Minibinder mutants against a VapC family toxin

The target is a VapC family toxin, or possibly one domain of it, from a type II toxin-antitoxin system of an Acidobacteriaceae bacterium. Its site comprises a strand near the N-terminus and the surrounding helices and loops.

Target sequence: MRVPVVVPDASVLLEWVLPCHDEPNADNARLLRVAIQDEAVHALVPALWLYEVGKTIARRFPLHASSWLSALMKFGLEEASTTQAWLPKLLELTRRYEVSFYPAAYHALAFIHRDCL

Starting binder, 92 residues: SEALEQLRELLERLLEAFERVSPEAAERYRRTFRRIYDAIEANPELMGQYLAPRADDDDPDDRGTFPIYVGLNPSGRPVLVFSNRPWRPRPN

Co-folded model of the target and the binder:
Amino acid sequence: MRVPVVVPDASVLLEWVLPCHDEPNADNARLLRVAIQDEAVHALVPALWLYEVGKTIARRFPLHASSWLSALMKFGLEEASTTQAWLPKLLELTRRYEVSFYPAAYHALAFIHRDCL
Amino acid sequence: SEALEQLRELLERLLEAFERVSPEAAERYRRTFRRIYDAIEANPELMGQYLAPRADDDDPDDRGTFPIYVGLNPSGRPVLVFSNRPWRPRPN
């Protein structure tokens, strides 16, 4: 039986370390985090996730940045290898949707990820 | 039809995991997942395209599931993206 793959976007990853500012978003993020920790699903992220989340945390929460980024890094998210298919798919999404490069990087993984079982 | 069955299995597996964490929150996701599955079952062409979240489908009692987008990888398997950032098609 194969473990399904999910892609948590930076907005979800940020909720894993934020205090409960928005109860439904924090609860939703916790559900997914625990499902990943329990290995019910497997999380996949683009390598740029740390730069995107790190920029946001350092800017918005400078007093917590070191501890929160350390916690996220210790989570051990699998970073997808950059493949020849990733950038073309990403750019296609930016042409079809009102979306910038970084968000498109996550969504592109859903279309190009090869199962490695 | 294989992709639709794999989507059903993926969604059921997520619900089982969510139920172990919070049965109340899992019930909210059961409704969201049913809508996703039903939409794709009615229009299989949505599989492998982005399924924008329904912003106004039940606005009075939308308790907050993350928007969920469904991709289709090269192996023919659905992959879910969880994002709190809205996506809209470009007008032209």
């Amino acid at each position: 039986m194969r473990v399904p793959v999910v892609v948590p976007d930076a907005s979800v990853l940020l909720e894993w370390v934020l205090p409960c500012h928005d109860e439904p978003n924090a609860d939703n993020a916790r559900l997914l985090r625990v499902a990943i920790q329990d290995e019910a699903v497997h999380a996949l992220v683009p390598a740029l996730w740390l730069y995107e989340v790190g920029k946001t945390i350092a800017r918005r929460f400078p007093l917590h940045a070191s501890s929160w980024l350390s916690a996220l890094m210790k989570f051990g998210l699998e970073e997808a290898s950059t493949t020849q298919a990733w950038l073309p798919k990403l750019l296609e999404l930016t042409r079809r949707y009102e979306v910038s490069f970084y968000p498109a990087a996550y969504h592109a993984l859903a279309f190009i990820h090869r199962d490695c079982l | 039809s294989e992709a639709l069955e794999q989507l059903r299995e993926l969604l059921e597996r997520l619900l089982e995991a969510f139920e172990r964490v919070s049965p109340e929150a899992a019930e909210r996701y059961r409704r969201t997942f049913r809508r996703i599955y039903d939409a794709i079952e009615a229009n299989p062409e949505l599989m492998g395209q982005y399924l924008a979240p329904r912003a106004d489908d039940d606005d009075p009692d939308d308790r907050g599931t993350f928007p969920i987008y469904v991709g289709l990888n090269p192996s023919g398997r659905p992959v879910l993206v969880f994002s709190n950032r809205p996506w809209r098609p470009r007008p032209n």

All structures and binding effects here are computed, not measured. At the start, binder strand 2 pairs with the backbone of target V7 and D9, helix 1 lies against target P4, L31 and A35, and the C-terminal loop reaches target Y97. Mutations are always in the binder, and each mutant is built on and compared with the best design so far.

1. The call for Q49E, N84I and R88H: predicted binding is flat. In the binder loops, E49 gains a salt bridge to target R96, and I84 adds packing against target S11, E15 and N25. H88 keeps the backbone hydrogen bonding to target E98. The added contacts bring no evident benefit, so the starting design stays.

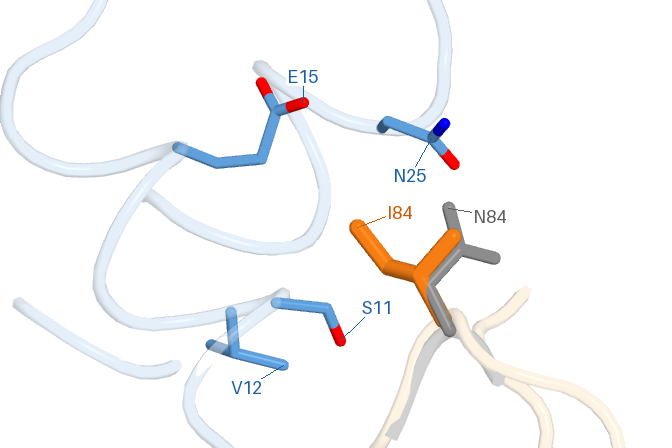
N84I beside target S11, E15 and N25, with the old side chain gray, the new one orange and target residues blue. Each close-up shows one of several predicted models, with close polar atoms joined by dashes; only those that persist from model to model count as bonds in the text.

2. Mutant R13M, L72R -> predicted affinity parity. On helix 1, M13 trades a hydrogen bond to the target A40 backbone for contact with target V3, while still touching target P4. On strand 1, R72 gains backbone hydrogen bonding to target A110. Gains and losses may cancel, and neither mutation is kept.

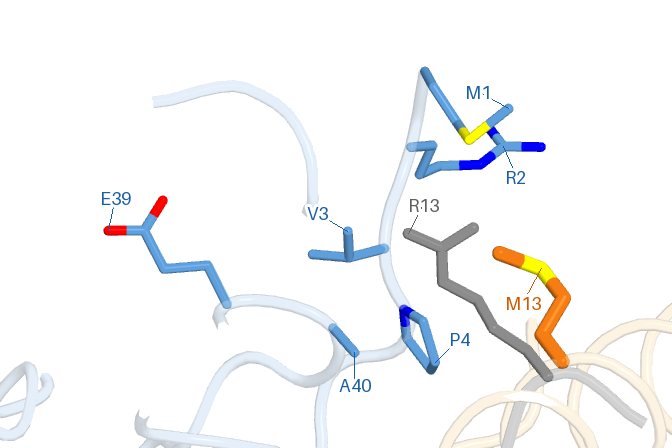
R13M near target V3, P4 and A40.

3. The set F66Y, R77A and F82H is predicted to be strongly unfavorable for binding. Loop residue F66 rests against target V12, N25, N28 and A29, whereas tyrosine retains only N28. On strand 2, A77 loses the salt bridge to target D115, and H82 keeps its backbone pairing but leaves target V6. More polar rings may suit these largely nonpolar patches poorly, though the lost charge could also matter.

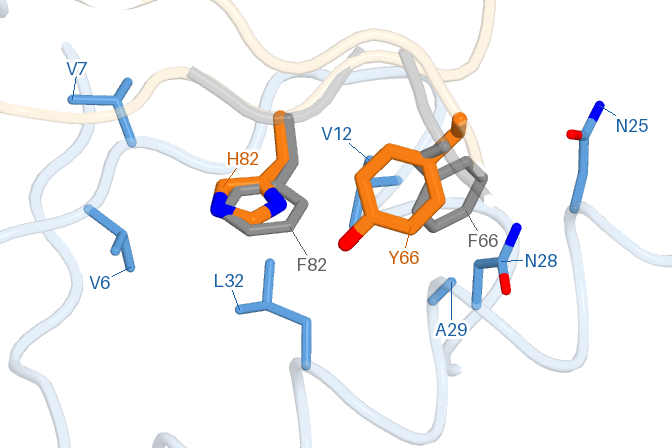
F82H and F66Y among target V6, V12, N28 and L32.

4. The call for G71Y and P74A: predicted binding is up. On strand 1, where glycine only grazes the surface, Y71 covers target H107, A110 and F111 and hydrogen bonds to H107. In the next loop, A74 keeps contact with target I112, adds target R114, and forms backbone hydrogen bonds with target F111 and H113. Unlike proline, alanine has a backbone NH to donate, which may help. Both mutations carry forward.

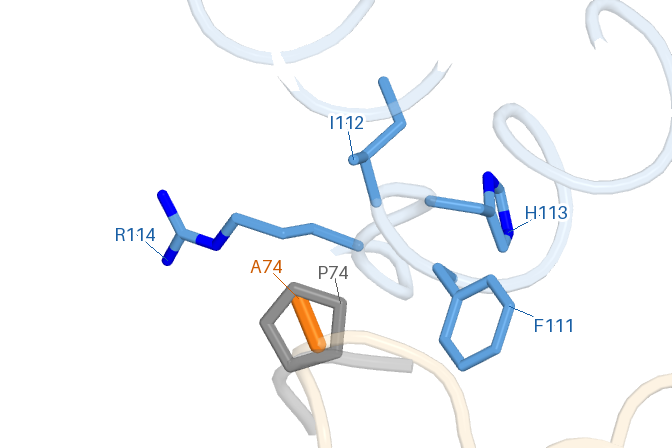
P74A beside target F111, I112, H113 and R114.

5. Mutant A17V, Y50A, Y69F -> predicted affinity gain. On helix 1, the larger V17 reaches target V34 as well as A35. Loop residue Y50 originally touches target Y97, H107 and F111 but by now has no stable contact, perhaps displaced by binder Y71. A50 fits against target Y97 and F111, with its backbone hydrogen bonded to Y97. On strand 1, F69 still meets target H107 without the hydroxyl. All three carry forward, their separate contributions unresolved.

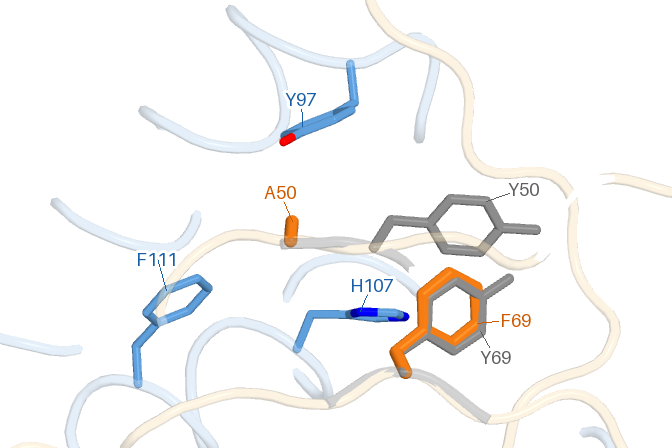
Y50A and Y69F with target Y97, H107 and F111.

6. The combination R35K, I40V and T65L is unfavorable for modelled binding. Binder positions 35 and 40, on helix 2, make no lasting target contact, and loop position 65 only brushes target N28 before and after. Elsewhere, binder R28 loses its hydrogen bond to target N28, and binder W87 leaves target A104. Contacts at the mutated sites do not explain the decline.

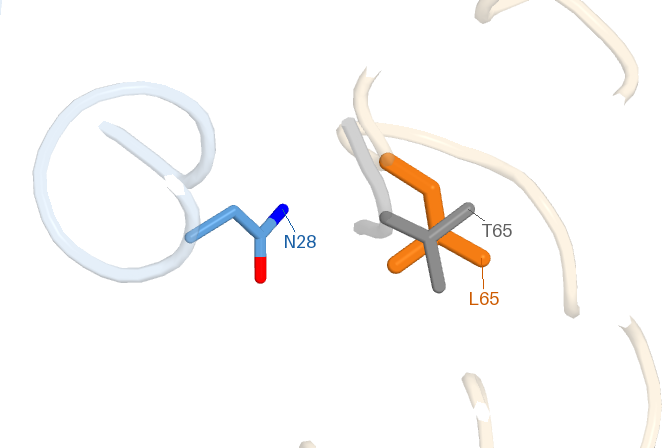
T65L next to target N28.

7. The call for F66L and Y71A: computed binding is flat. L66 holds target V12, N28 and A29 but lets go of S11 and N25. A71 still touches target A110 and F111, without reaching H107. Neither aromatic ring appears essential, but the best design so far is unchanged.

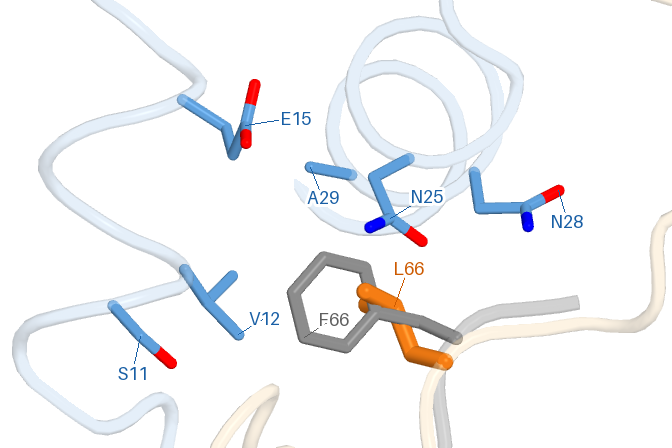
F66L among target S11, V12, N25, N28 and A29.

8. Mutant A42R, F66L, N84K -> predicted affinity parity. Position 42 on binder helix 2 stays off the interface. Leucine again supplies nonpolar packing, here against target V12, N28 and L32. K84 exchanges a side-chain hydrogen bond to target S11 for a salt bridge to target E15, apparently without net benefit. None is adopted.

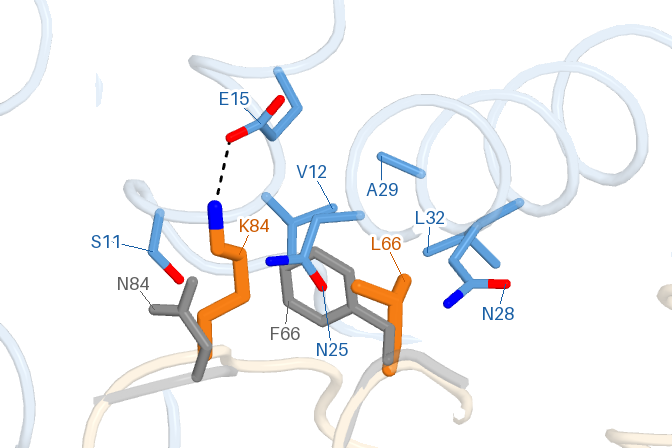
F66L and N84K with target S11, V12, E15, N28 and L32.

9. Together, Y71P, S83A and P91S are predicted to be unfavorable for binding. P71 loses target H107, but so does the tolerated alanine, so proline's poor fit to a strand is a likelier cost. In the C-terminal loop, A83 cannot keep serine's hydrogen bond to target D9, and binder R85 loses its salt bridge to that same aspartate. S91 gives up contact with target E98. Any of these could contribute.

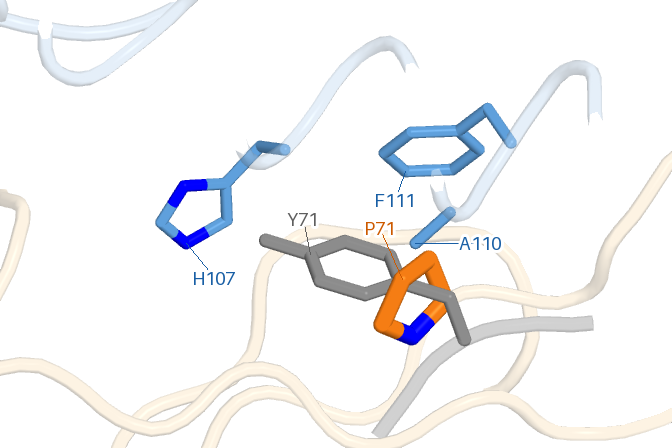
Y71P beside target H107, A110 and F111.

10. The call for T65M and N73W: predicted binding is down. M65, like threonine, hardly reaches target N28. On strand 1, N73 hydrogen bonds to the target H113 backbone, whereas tryptophan instead lies against target A110, F111 and R114. Binder A50 also loses packing with target Y97. Bulk may be a poor substitute for a well-placed polar group.

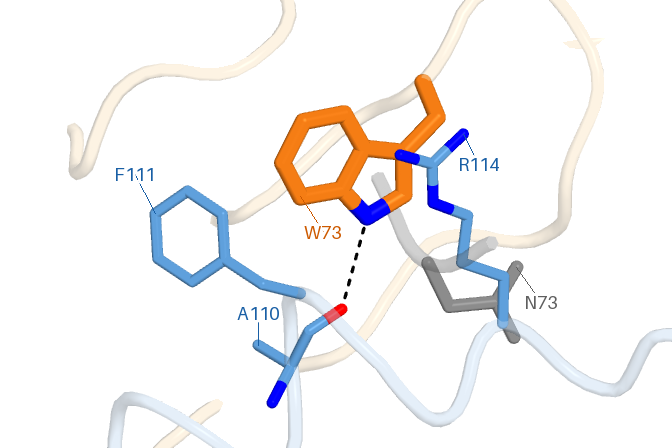
N73W near target A110, F111 and R114, with the old binder overlaid on the new pose.

11. Mutant R28H, A74T, V79Y -> predicted affinity loss. On helix 2, H28 drops the hydrogen bond to target N28. On strand 2, Y79 adds hydrogen bonds to target H113 and D115. However, T74 loses target I112, H113 and R114, and binder S75 loses its bond to the target D115 backbone. The branched threonine or the larger tyrosine may unsettle this loop.

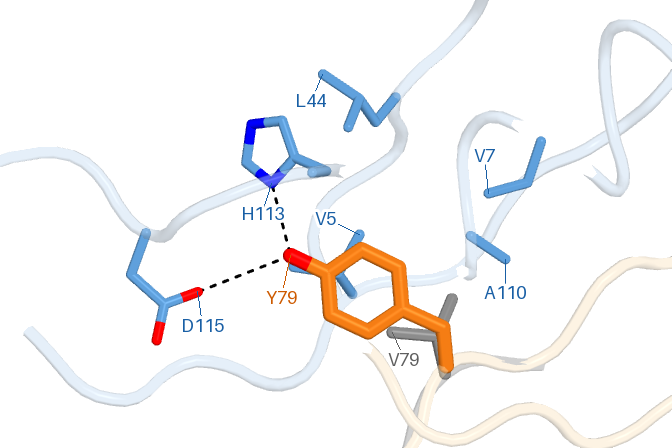
V79Y among target V5, A110, H113 and D115.

12. The pair G64A and Y71M is neutral for computed binding and is not kept. Loop residue A64 preserves the backbone hydrogen bond to target N28. M71 covers target H107, A110 and F111 without tyrosine's hydrogen bond. Binder R28 loses its bond to target N28, and the F66 and N84 side chains lose target S11, so these losses alone probably do not explain declines in other mutants.

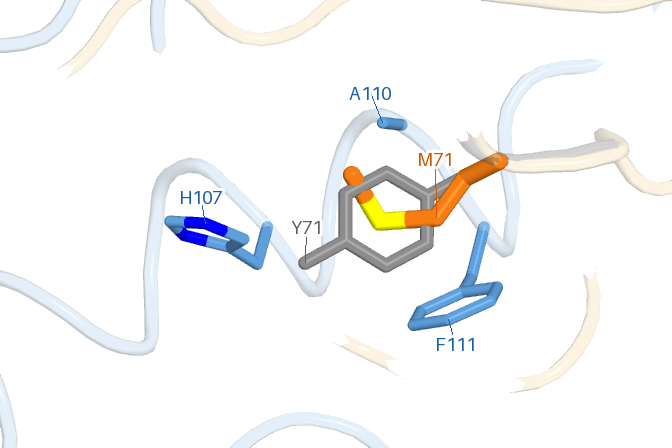
Y71M against target H107, A110 and F111.

13. The call for T65L and R85I: modelled binding is down. L65 remains at the fringe of target N28. Loop residue R85 forms salt bridges with target D9 and E52, while isoleucine keeps only the contact with target P103. Leaving this acidic patch unpaired is a plausible cost, although T65L also appears in mutant 6 and cannot be cleared.

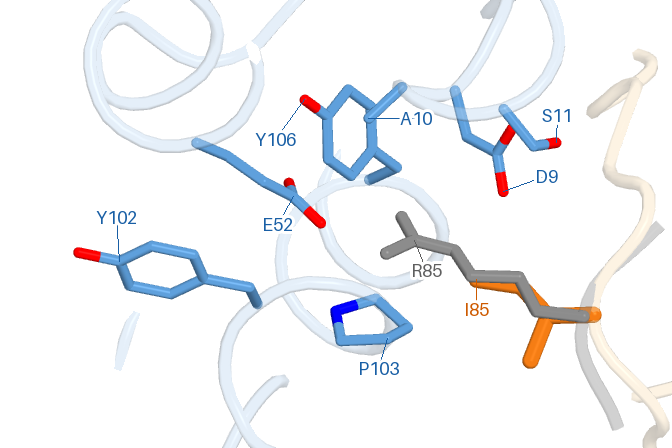
R85I near target D9, E52 and P103.

14. Mutant N73K, R85K -> predicted affinity loss. K73 swaps the hydrogen bond to the target H113 backbone for a salt bridge to target D115. K85 retains the positive charge yet holds none of target D9, E52 or P103. Arginine's longer reach and broad guanidinium group may be needed to span these acids, though either mutation could be responsible.

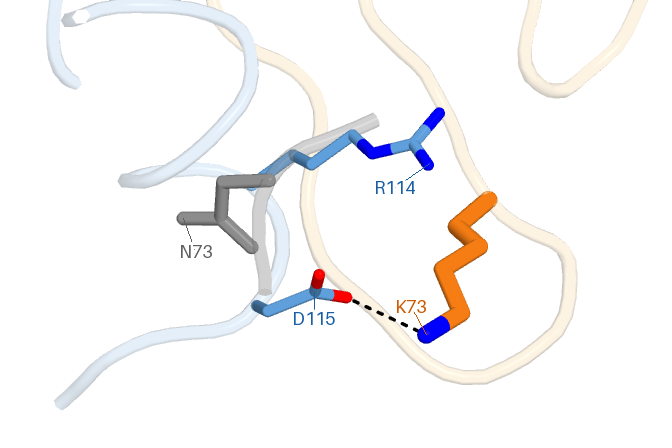
N73K beside target R114 and D115, with the old binder superimposed on the new pose.

15. The set G64L, N73T and S83N is expected to be strongly unfavorable for binding. L64 keeps its backbone bond and adds contact with target P24. T73 hydrogen bonds to target D115 instead of H113, and neighboring binder A74 loses its backbone pairing with target F111. N83 touches target D9 but no longer hydrogen bonds to it. Precise polar geometry seems to matter more than polarity alone.

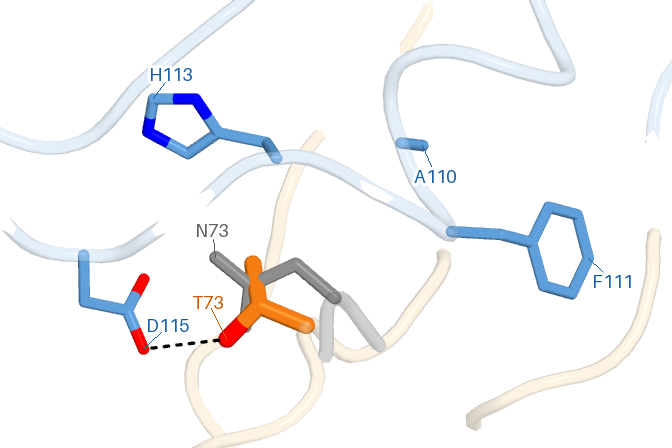
N73T with target F111, H113 and D115.

16. The call for S22M, R28E and V81A: predicted binding is down. Loop residue M22 gains packing against target D27 and L31, while E28 loses the bond to target N28. On strand 2, V81 sits against target V7 and H107, which alanine scarcely reaches. An underfilled spot beside the paired strands may outweigh the new contacts.

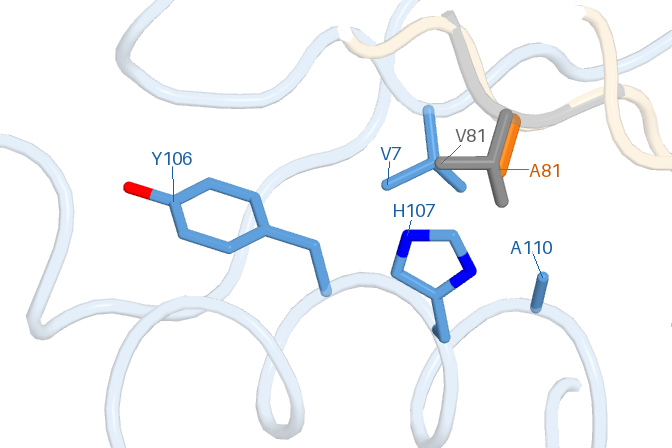
V81A near target V7 and H107.

17. Mutant R20E, F82D, P89W -> a large predicted affinity loss. Charge reversal on helix 1 removes the salt bridge from binder R20 to target D38. D82 preserves the backbone pairing but loses target V6 and puts a carboxylate against nonpolar target V12 and L32, probably at a desolvation cost. Loop residue W89 contacts target Y97, as proline does.

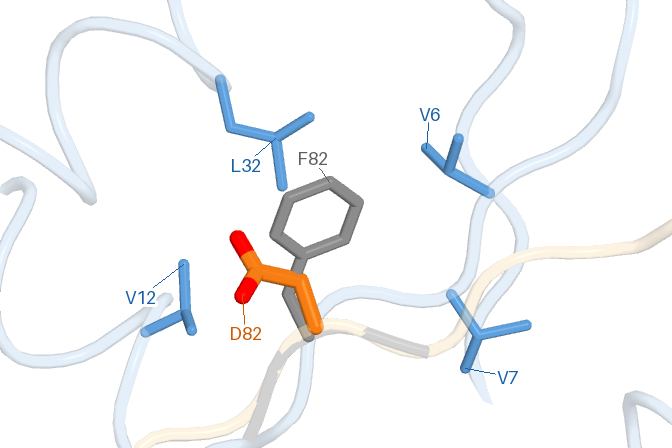
F82D among target V6, V7, V12 and L32.

18. The pair W87F and P89Y is neutral for predicted binding and is not kept. In the C-terminal loop, F87 retains target Y97, V99 and H107 but loses L93 and A104. Y89 still rests on target Y97. A smaller aromatic ring at binder position 87 seems sufficient, at least in this pairing.

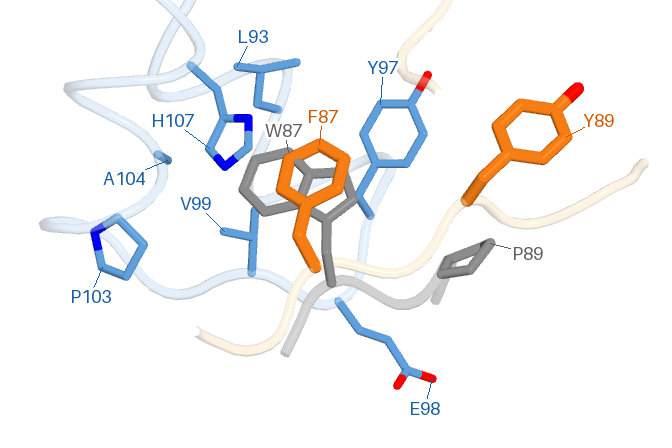
W87F and P89Y with target L93, Y97, V99, A104 and H107.

The best design overall is mutant 5, carrying A17V, Y50A, Y69F, G71Y and P74A. It is predicted to bind far better than the start, and its interface is modelled with confidence.

Final sequence: SEALEQLRELLERLLEVFERVSPEAAERYRRTFRRIYDAIEANPELMGQALAPRADDDDPDDRGTFPIFVYLNASGRPVLVFSNRPWRPRPN

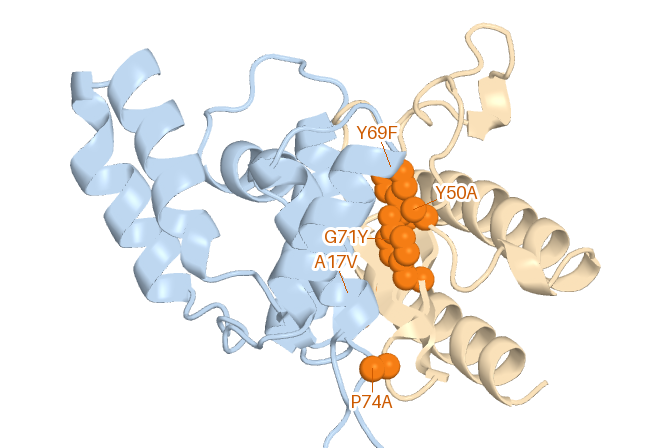
The whole final complex, with the target pale blue, the binder pale orange and side chains that differ from the start as orange spheres.

Since every mutant combines mutations, preferences at single positions remain inferences. The predictions favor a binder strand that pairs with target V7 and D9 through L80 and F82, with nonpolar side chains at V81 and F82. Around it, they favor binder V17 against target V34 and A35, a small A50 with F69, and Y71 with A74 along target H107 to R114. Binder position 66 accepts phenylalanine or leucine, 71 accepts tyrosine, methionine or alanine, and 87 accepts tryptophan or phenylalanine.

The favored polar contacts are binder S83 to target D9, binder R85 to target D9 and E52, binder N73 to the target H113 backbone, and binder R20 to target D38. The predictions argue against replacing these, even with similar residues, and against a polar or charged residue at binder position 82, a smaller one at 81, or proline at 71. Extra salt bridges from binder positions 49 and 84 show no predicted advantage.